# Side-chain swaps in a minibinder against ClpS

The target is the ATP-dependent Clp protease adapter protein ClpS from Actinomycetota.

Target sequence: MVDVSIAPPDIDFEQLAKQLADPDPQDVGERAWVTLVWNDPVNLMSYVSFVFQDYFGYSREEAERLMMQVHTEGRAVVSKGSREKAEADTIAMHGYSLWATYEQEG

Starting binder sequence: SASEKLRRKIIKQSKALIKKIERPLANAEKYSDDIVTFLNNLLGLAKRPLEKVKKAAPGDLAWYAEVLVGSEQQLKNKMAEA

Predicted structure:
Amino acid sequence: MVDVSIAPPDIDFEQLAKQLADPDPQDVGERAWVTLVWNDPVNLMSYVSFVFQDYFGYSREEAERLMMQVHTEGRAVVSKGSREKAEADTIAMHGYSLWATYEQEG
Amino acid sequence: SASEKLRRKIIKQSKALIKKIERPLANAEKYSDDIVTFLNNLLGLAKRPLEKVKKAAPGDLAWYAEVLVGSEQQLKNKMAEA
């Protein structure tokens, strides 16, 4: 899983300590955490798209693609990353009155 | 032109939306933290496109009009919870 088994002693110790303290899941082969936005019939499509553009910085085209996925498939993954990022993004979506959850992939 | 009339209408209605959001925020203590957070977020969303609409290409004006309509409806829906 982690490729640090053969490393010079003192040079790699600080990197290993950082990874053990709070590693990004992708750095240690863990599945990423995702933020999901769920279809909610009270939210207008143009509003949802604009939130995705403004908060995540997506292009209009990508934001509309994600919004259409929410509309047609019932949900979409709107971001990936660490558990902390997924939690923060989920809380932000709640602040825009969107229905959102986060979970580890798989 | 039709595009300039639409641009001016969007700007006027965006300013009106901002005032509609600011009104309950002036009495924020009457609302839950959830509602106040939503109102502040929506206010930011309303102010940002107002600046962009002034320079938007004519082809993008319909999009900004749709965003405005959506934001007004979201405000109405959220305040109905209050």

All structures and binding outcomes here are computational estimates, and none has been measured.

Design 1. Bearing the swap of threonine 37 to asparagine, the binder is predicted to bind less strongly than the starting design, which remains the current lead. Thr37, on the binder's second helix, only grazes target Gly95. The variant has no reliable modelled placement, and so light a contact does not explain the loss.

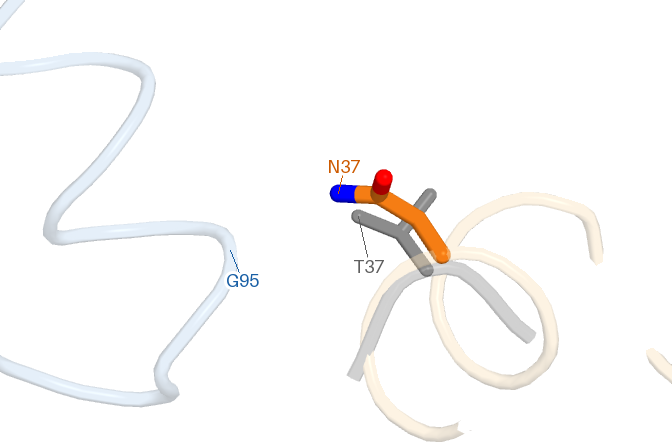
Threonine 37 to asparagine beside target Gly95, with the old side chain gray, the new one orange and the target blue. These views use one predicted model apiece and draw its polar contacts as dashes; the description keeps to bonds found in a majority of the models.

Design 2. Judged against the current lead, leucine 45 to threonine confers greatly diminished predicted binding. Leu45, on the second helix, rests against target Phe50, Asp54 and Tyr96. The variant cannot be placed with confidence, perhaps because threonine is too short and polar to cover those aromatic rings.

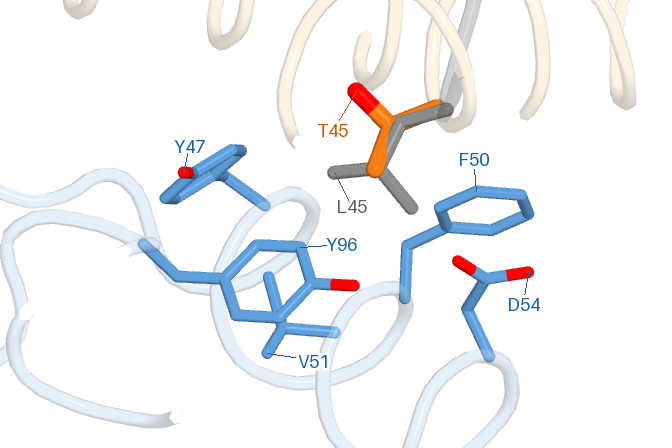
Leucine 45 to threonine, with target Tyr47, Phe50, Val51, Asp54 and Tyr96.

Design 3. Carrying glycine 70 to isoleucine, the binder is expected to bind far worse than the current lead. Gly70, on the third helix, lightly brushes target Leu44, Ser46 and Tyr47. No dependable complex emerges with isoleucine, which suggests that the helix approaches too closely here to admit a bulky side chain.

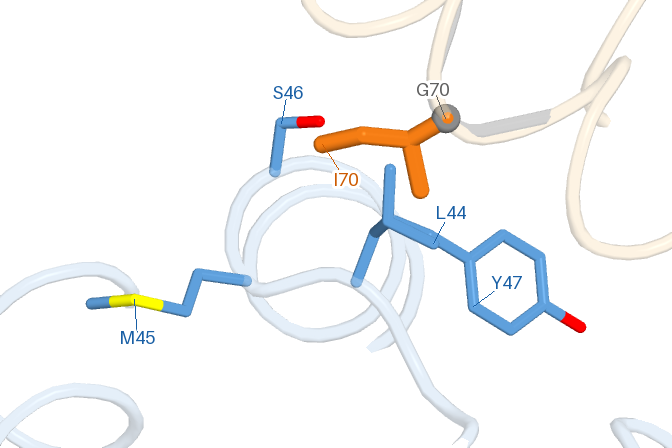
Glycine 70 to isoleucine, overlaid on the earlier pose, with target Leu44, Met45, Ser46 and Tyr47.

Design 4. With leucine 45 to glutamate, the binder ranks far below the current lead in predicted binding. Leucine offers a nonpolar surface to target Phe50 and Tyr96, whereas glutamate would bring a negative charge beside those rings and target Asp54. Burial and repulsion of that charge are plausible costs, though the variant's position is uncertain.

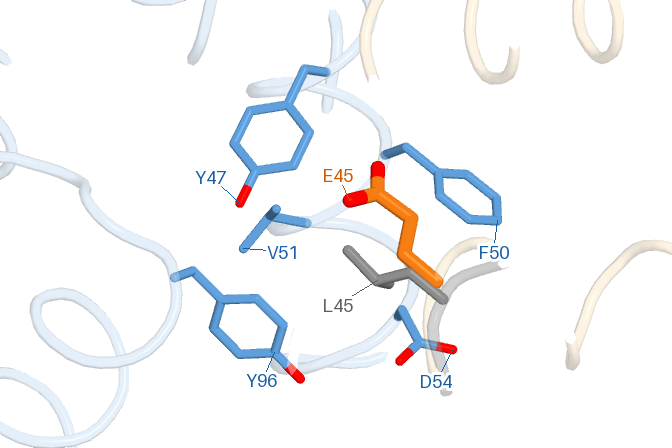
Leucine 45 to glutamate, overlaid on the earlier pose, with target Phe50, Asp54 and Tyr96.

Design 5. The binder with aspartate 60 to leucine is predicted to underperform the current lead by a wide margin. Asp60, on the third helix, forms a salt bridge with target Arg60. Leucine has no charge to pair with the arginine, which may be why no convincing complex is found.

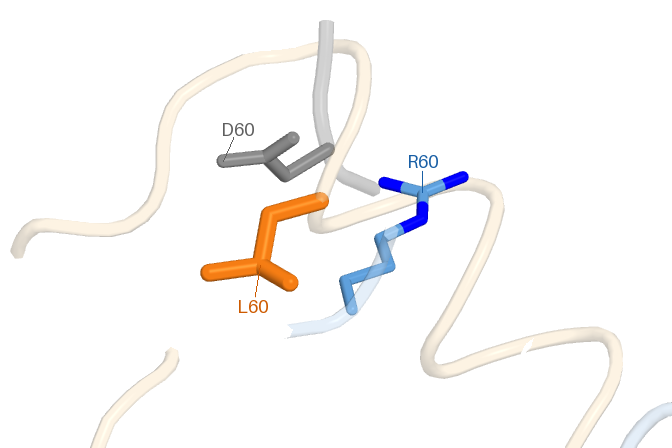
Aspartate 60 to leucine, overlaid on the earlier pose, with target Arg60.

Design 6. In silico, the affinity of the threonine 37 to histidine variant declines sharply relative to the current lead. Its placement is unresolved, and threonine's faint contact with target Gly95 says little. Since asparagine also loses ground, space may be limited here, with the larger ring costing more.

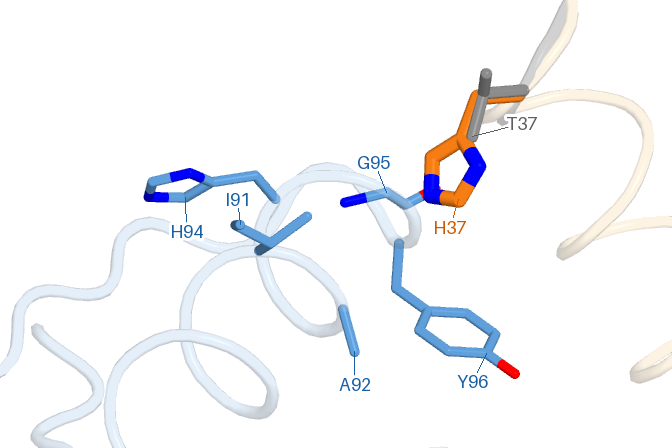
Threonine 37 to histidine, overlaid on the earlier pose, with target His94, Gly95 and Tyr96.

Design 7. Bearing tryptophan 63 to glutamate, the binder is predicted to bind less strongly than the current lead. Trp63 lays its broad ring system from the third helix against target Phe50, Gln53 and Arg60. Glutamate could in principle attract that arginine, but no trustworthy arrangement appears, suggesting that charge cannot replace the lost packing.

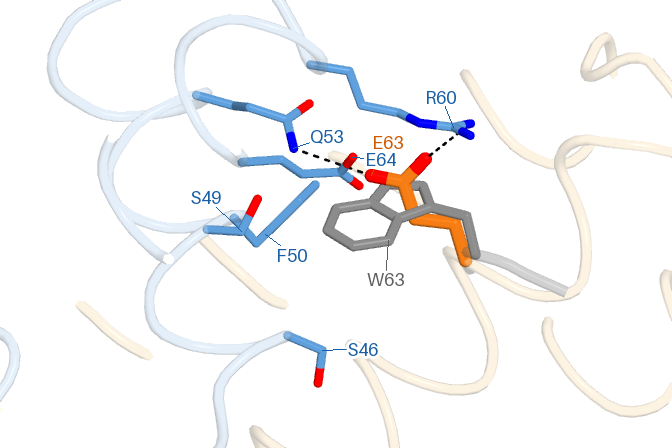
Tryptophan 63 to glutamate, with target Phe50, Gln53, Arg60 and Glu64.

Design 8. Judged against the current lead, leucine 45 to tyrosine confers much weaker computed binding. The variant has no well-defined fit against target Phe50, Asp54 and Tyr96, where leucine sits. Aromatic surroundings need not welcome another ring, and tyrosine is probably too large or too polar at its tip.

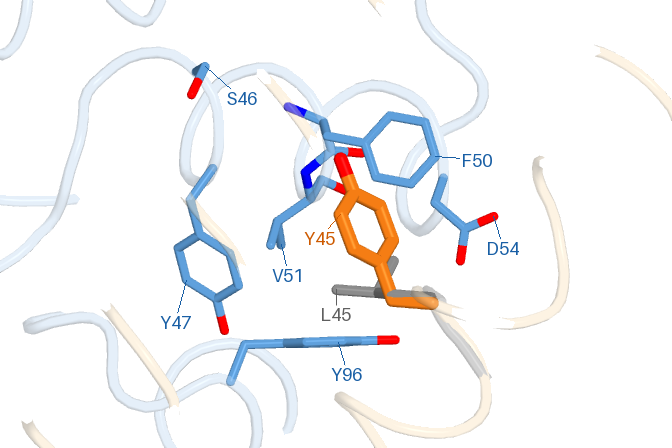
Leucine 45 to tyrosine, overlaid on the earlier pose, with target Tyr47, Phe50, Asp54 and Tyr96.

Design 9. Carrying glutamine 74 to alanine, the binder is predicted to bind far better than the current lead, and takes its place. Gln74, on the third helix, hydrogen-bonds to target Asn43 and the backbone of target Leu44, and leans on target Asn43 and Tyr47. Ala74 keeps only the packing against Tyr47, so the contacts alone do not explain the gain. Alanine favors helices and may allow a closer fit, while glutamine's hydrogen bonds may not repay the cost of immobilizing it and stripping away its water.

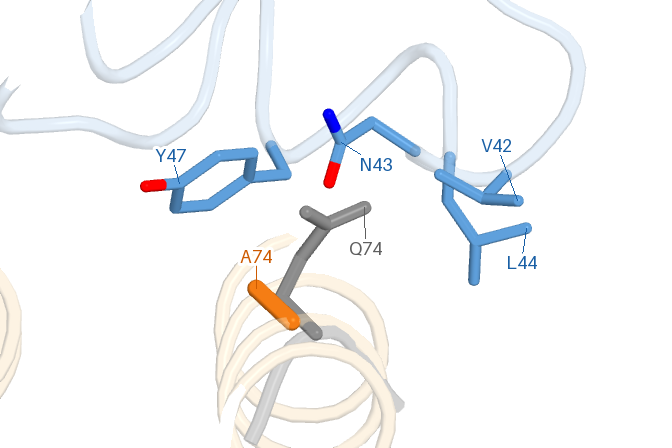
Glutamine 74 to alanine, with target Val42, Asn43, Leu44 and Tyr47.

Design 10. With serine 71 to glutamine, the binder ranks above the current lead in predicted binding. Ser71, on the third helix, just reaches target Tyr47, and the longer Gln71 skims target Phe50 as well. Extra cover for these rings may help, although both contacts are faint. The current lead now carries Gln71 and Ala74.

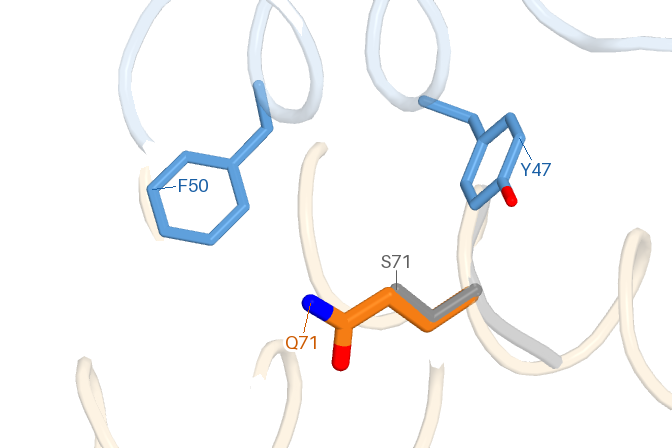
Serine 71 to glutamine, with target Tyr47 and Phe50.

Design 11. The binder with phenylalanine 38 to tyrosine is expected to fall far short of the current lead. Either ring packs from the second helix against target Tyr96 and Ser97. Elsewhere, binder Arg48 gains contact with target Phe50, and binder Asn77 trades a hydrogen bond to the backbone of target Val42 for packing against that residue. The added hydroxyl may be poorly accommodated and shift the interface, but these small changes do not clearly account for so large a loss.

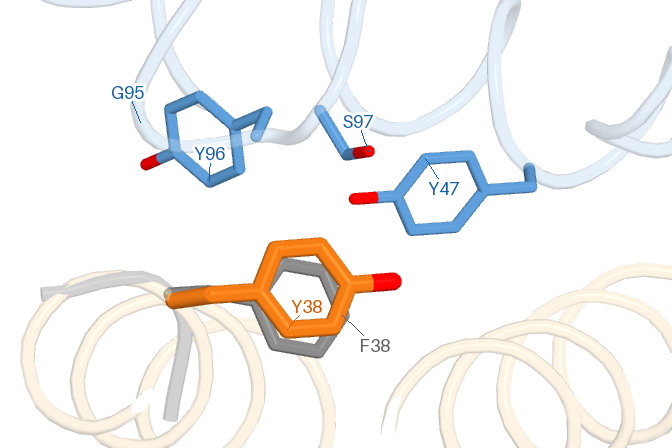
Phenylalanine 38 to tyrosine, with target Tyr47, Gly95, Tyr96 and Ser97.

Design 12. In silico, the affinity of the phenylalanine 38 to methionine variant drops far below that of the current lead. Methionine is nonpolar but flexible, and gives no reliable counterpart to the packing against target Tyr96 and Ser97. Together with the tyrosine result, this suggests a preference for a flat ring without a polar tip.

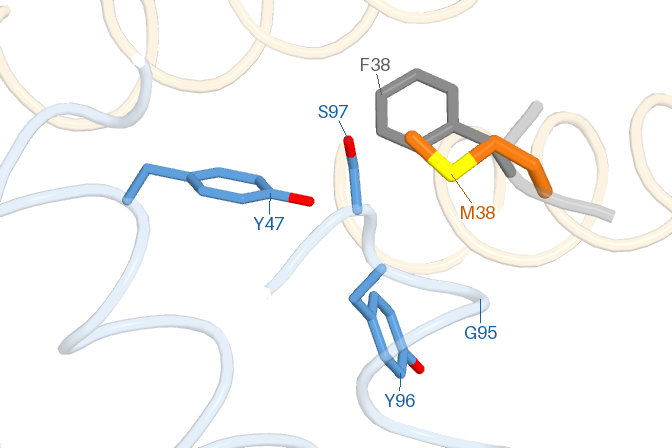
Phenylalanine 38 to methionine, with target Tyr47, Gly95, Tyr96 and Ser97.

Design 13. Bearing leucine 45 to arginine, the binder is predicted to bind much less strongly. In the current lead, Leu45 touches target Tyr47 as well as Phe50, Asp54 and Tyr96. Arginine might pair with the aspartate, yet no credible complex results. With threonine, glutamate and tyrosine also disfavored, the site appears to select a medium-sized, nonpolar side chain.

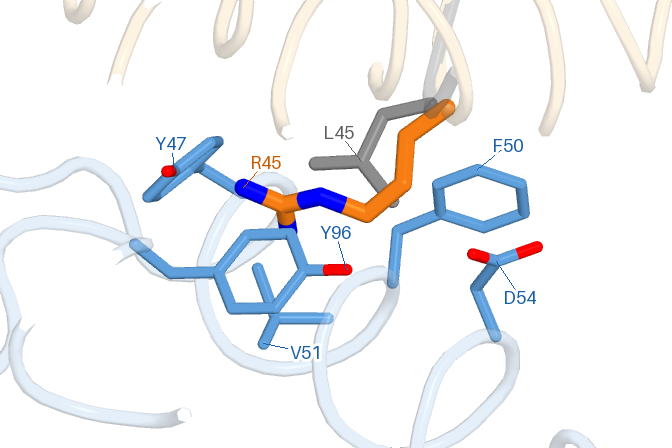
Leucine 45 to arginine, overlaid on the earlier pose, with target Tyr47, Phe50, Asp54 and Tyr96.

Design 14. Judged against the current lead, asparagine 41 to phenylalanine greatly diminishes modelled binding. Asn41, on the second helix, hydrogen-bonds to the backbone of target Gly95 and lies against target Tyr96. Phenylalanine adds bulk and cannot make that bond, and either change could underlie the variant's uncertain placement.

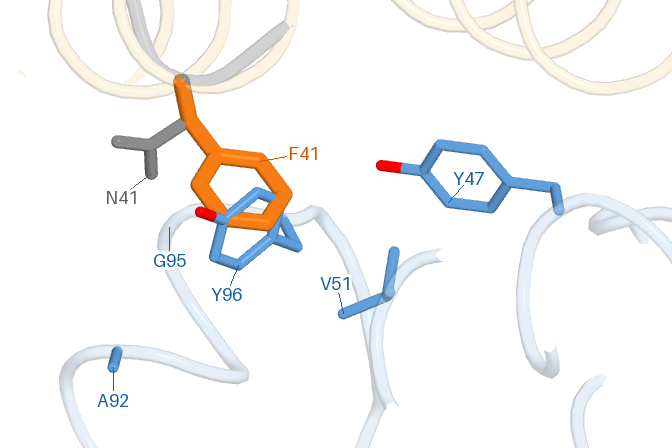
Asparagine 41 to phenylalanine, overlaid on the earlier pose, with target Ala92, Gly95 and Tyr96.

Design 15. Carrying glycine 70 to glutamine, the binder is predicted to bind far worse than the current lead. Like isoleucine, glutamine yields no secure fit where glycine skirts target Leu44, Ser46 and Tyr47. That polar and nonpolar replacements fare alike points to a lack of room.

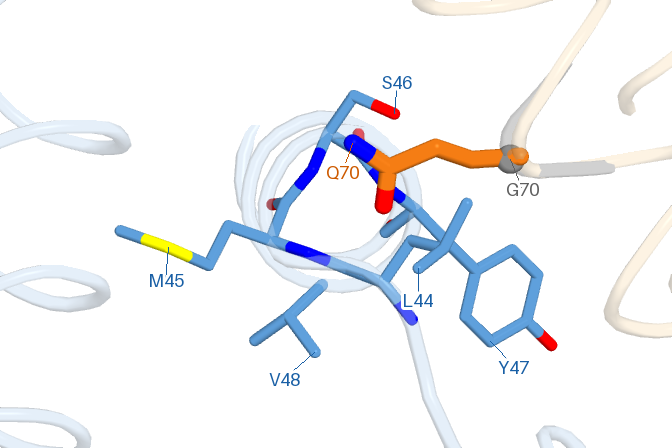
Glycine 70 to glutamine, overlaid on the earlier pose, with target Leu44, Ser46 and Tyr47.

Design 16. With valine 67 to serine, the binder ranks alongside the current lead in predicted binding, and the swap is not kept. Both side chains meet target Phe50 from the third helix. Binder Trp63 gains contact with target Ser49 and Glu64, and binder Tyr64 with target Phe50, while binder Arg48 stops packing against target Asp54. The neighbors may be compensating for the smaller residue.

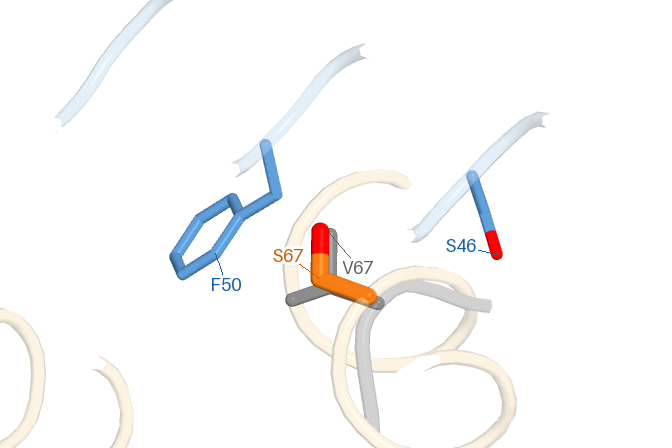
Valine 67 to serine, with target Ser46 and Phe50.

Design 17. The binder with aspartate 60 to asparagine is computed to underperform the current lead severely. Asparagine has nearly the shape of aspartate but lacks the charge for a salt bridge to target Arg60, and the complex is left ill-defined. As leucine also does badly, the negative charge is probably what matters.

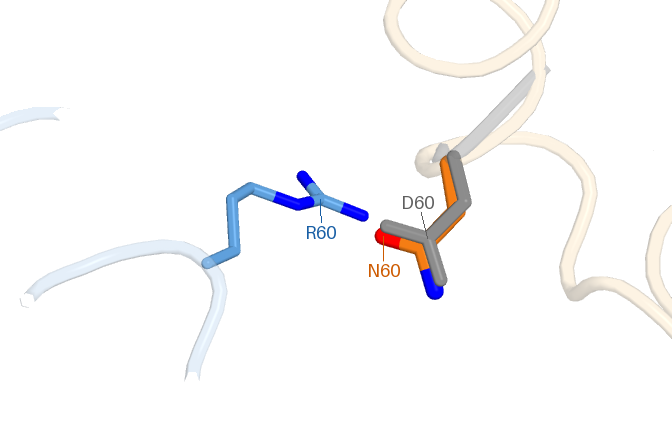
Aspartate 60 to asparagine, overlaid on the earlier pose, with target Arg60.

Design 18. In silico, the affinity of the glutamate 66 to threonine variant declines relative to the current lead. This third-helix position keeps its backbone hydrogen bond to target Ser46, and binder Arg48 gains contact with target Phe50. The contacts leave the decline unexplained, though threonine's weaker tendency to form helices may contribute.

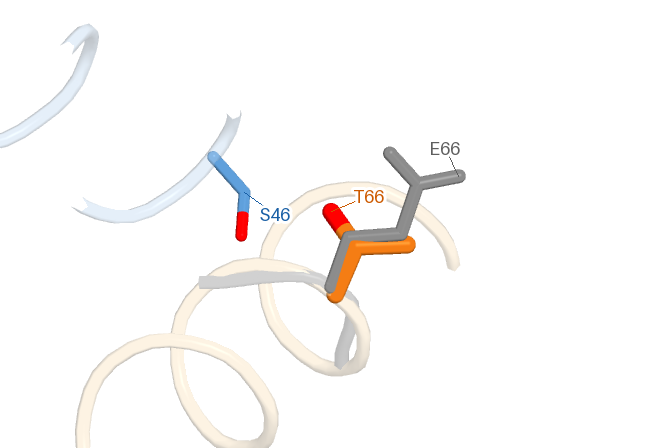
Glutamate 66 to threonine, with target Ser46.

Design 19. Bearing arginine 48 to tyrosine, the binder is expected to bind much less strongly than the current lead. Arg48, on the second helix, lies against target Asp54 and forms a salt bridge with it. Neutral tyrosine cannot supply that pairing, a likely reason why the variant finds no clear position.

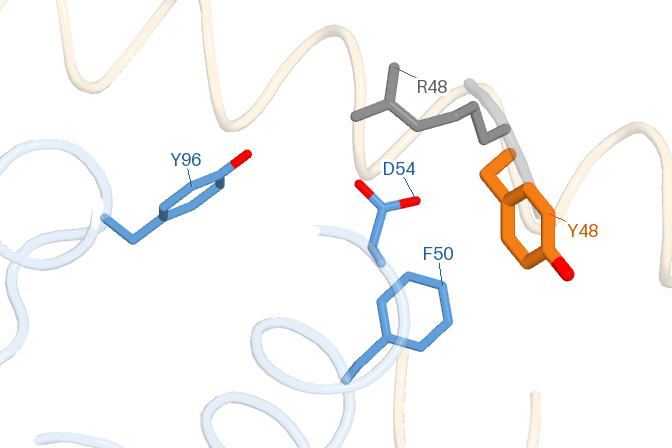
Arginine 48 to tyrosine, overlaid on the earlier pose, with target Phe50, Asp54 and Tyr96.

The best design overall is design 10, which combines glutamine 74 to alanine with serine 71 to glutamine. Its interface is modelled with confidence, and it is predicted to bind far better than the starting design.

Final binder sequence: SASEKLRRKIIKQSKALIKKIERPLANAEKYSDDIVTFLNNLLGLAKRPLEKVKKAAPGDLAWYAEVLVGQEQALKNKMAEA

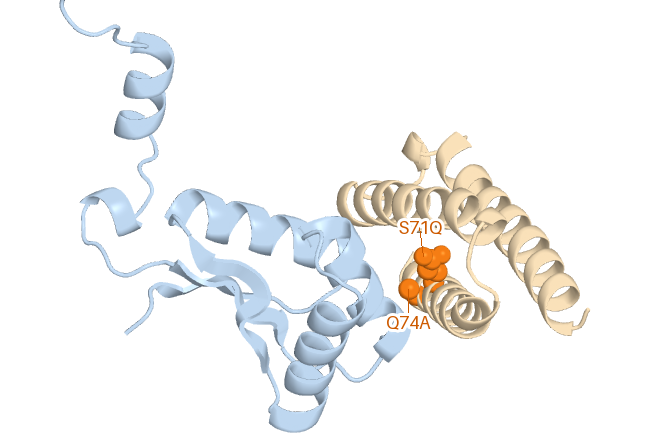
The final complex, with the target pale blue, the binder pale orange and the changed binder side chains, Gln71 and Ala74, as orange spheres.

Against ClpS, the predictions favor a binder whose second and third helices cover target Tyr47, Phe50 and Tyr96 with closely fitted side chains: a plain aromatic ring at Phe38, a medium aliphatic group at Leu45 and a broad ring system at Trp63. They also favor keeping binder Arg48 opposite target Asp54, binder Asp60 opposite target Arg60, and the amide of binder Asn41 at the backbone of target Gly95.

Along the binder's third helix, the predictions prefer glycine at 70, glutamine at 71 and alanine at 74, and accept either valine or serine at 67. They weigh against bulk at 70, polar or charged groups at 45, neutral replacements in either salt bridge, asparagine or histidine at 37, and threonine at 66.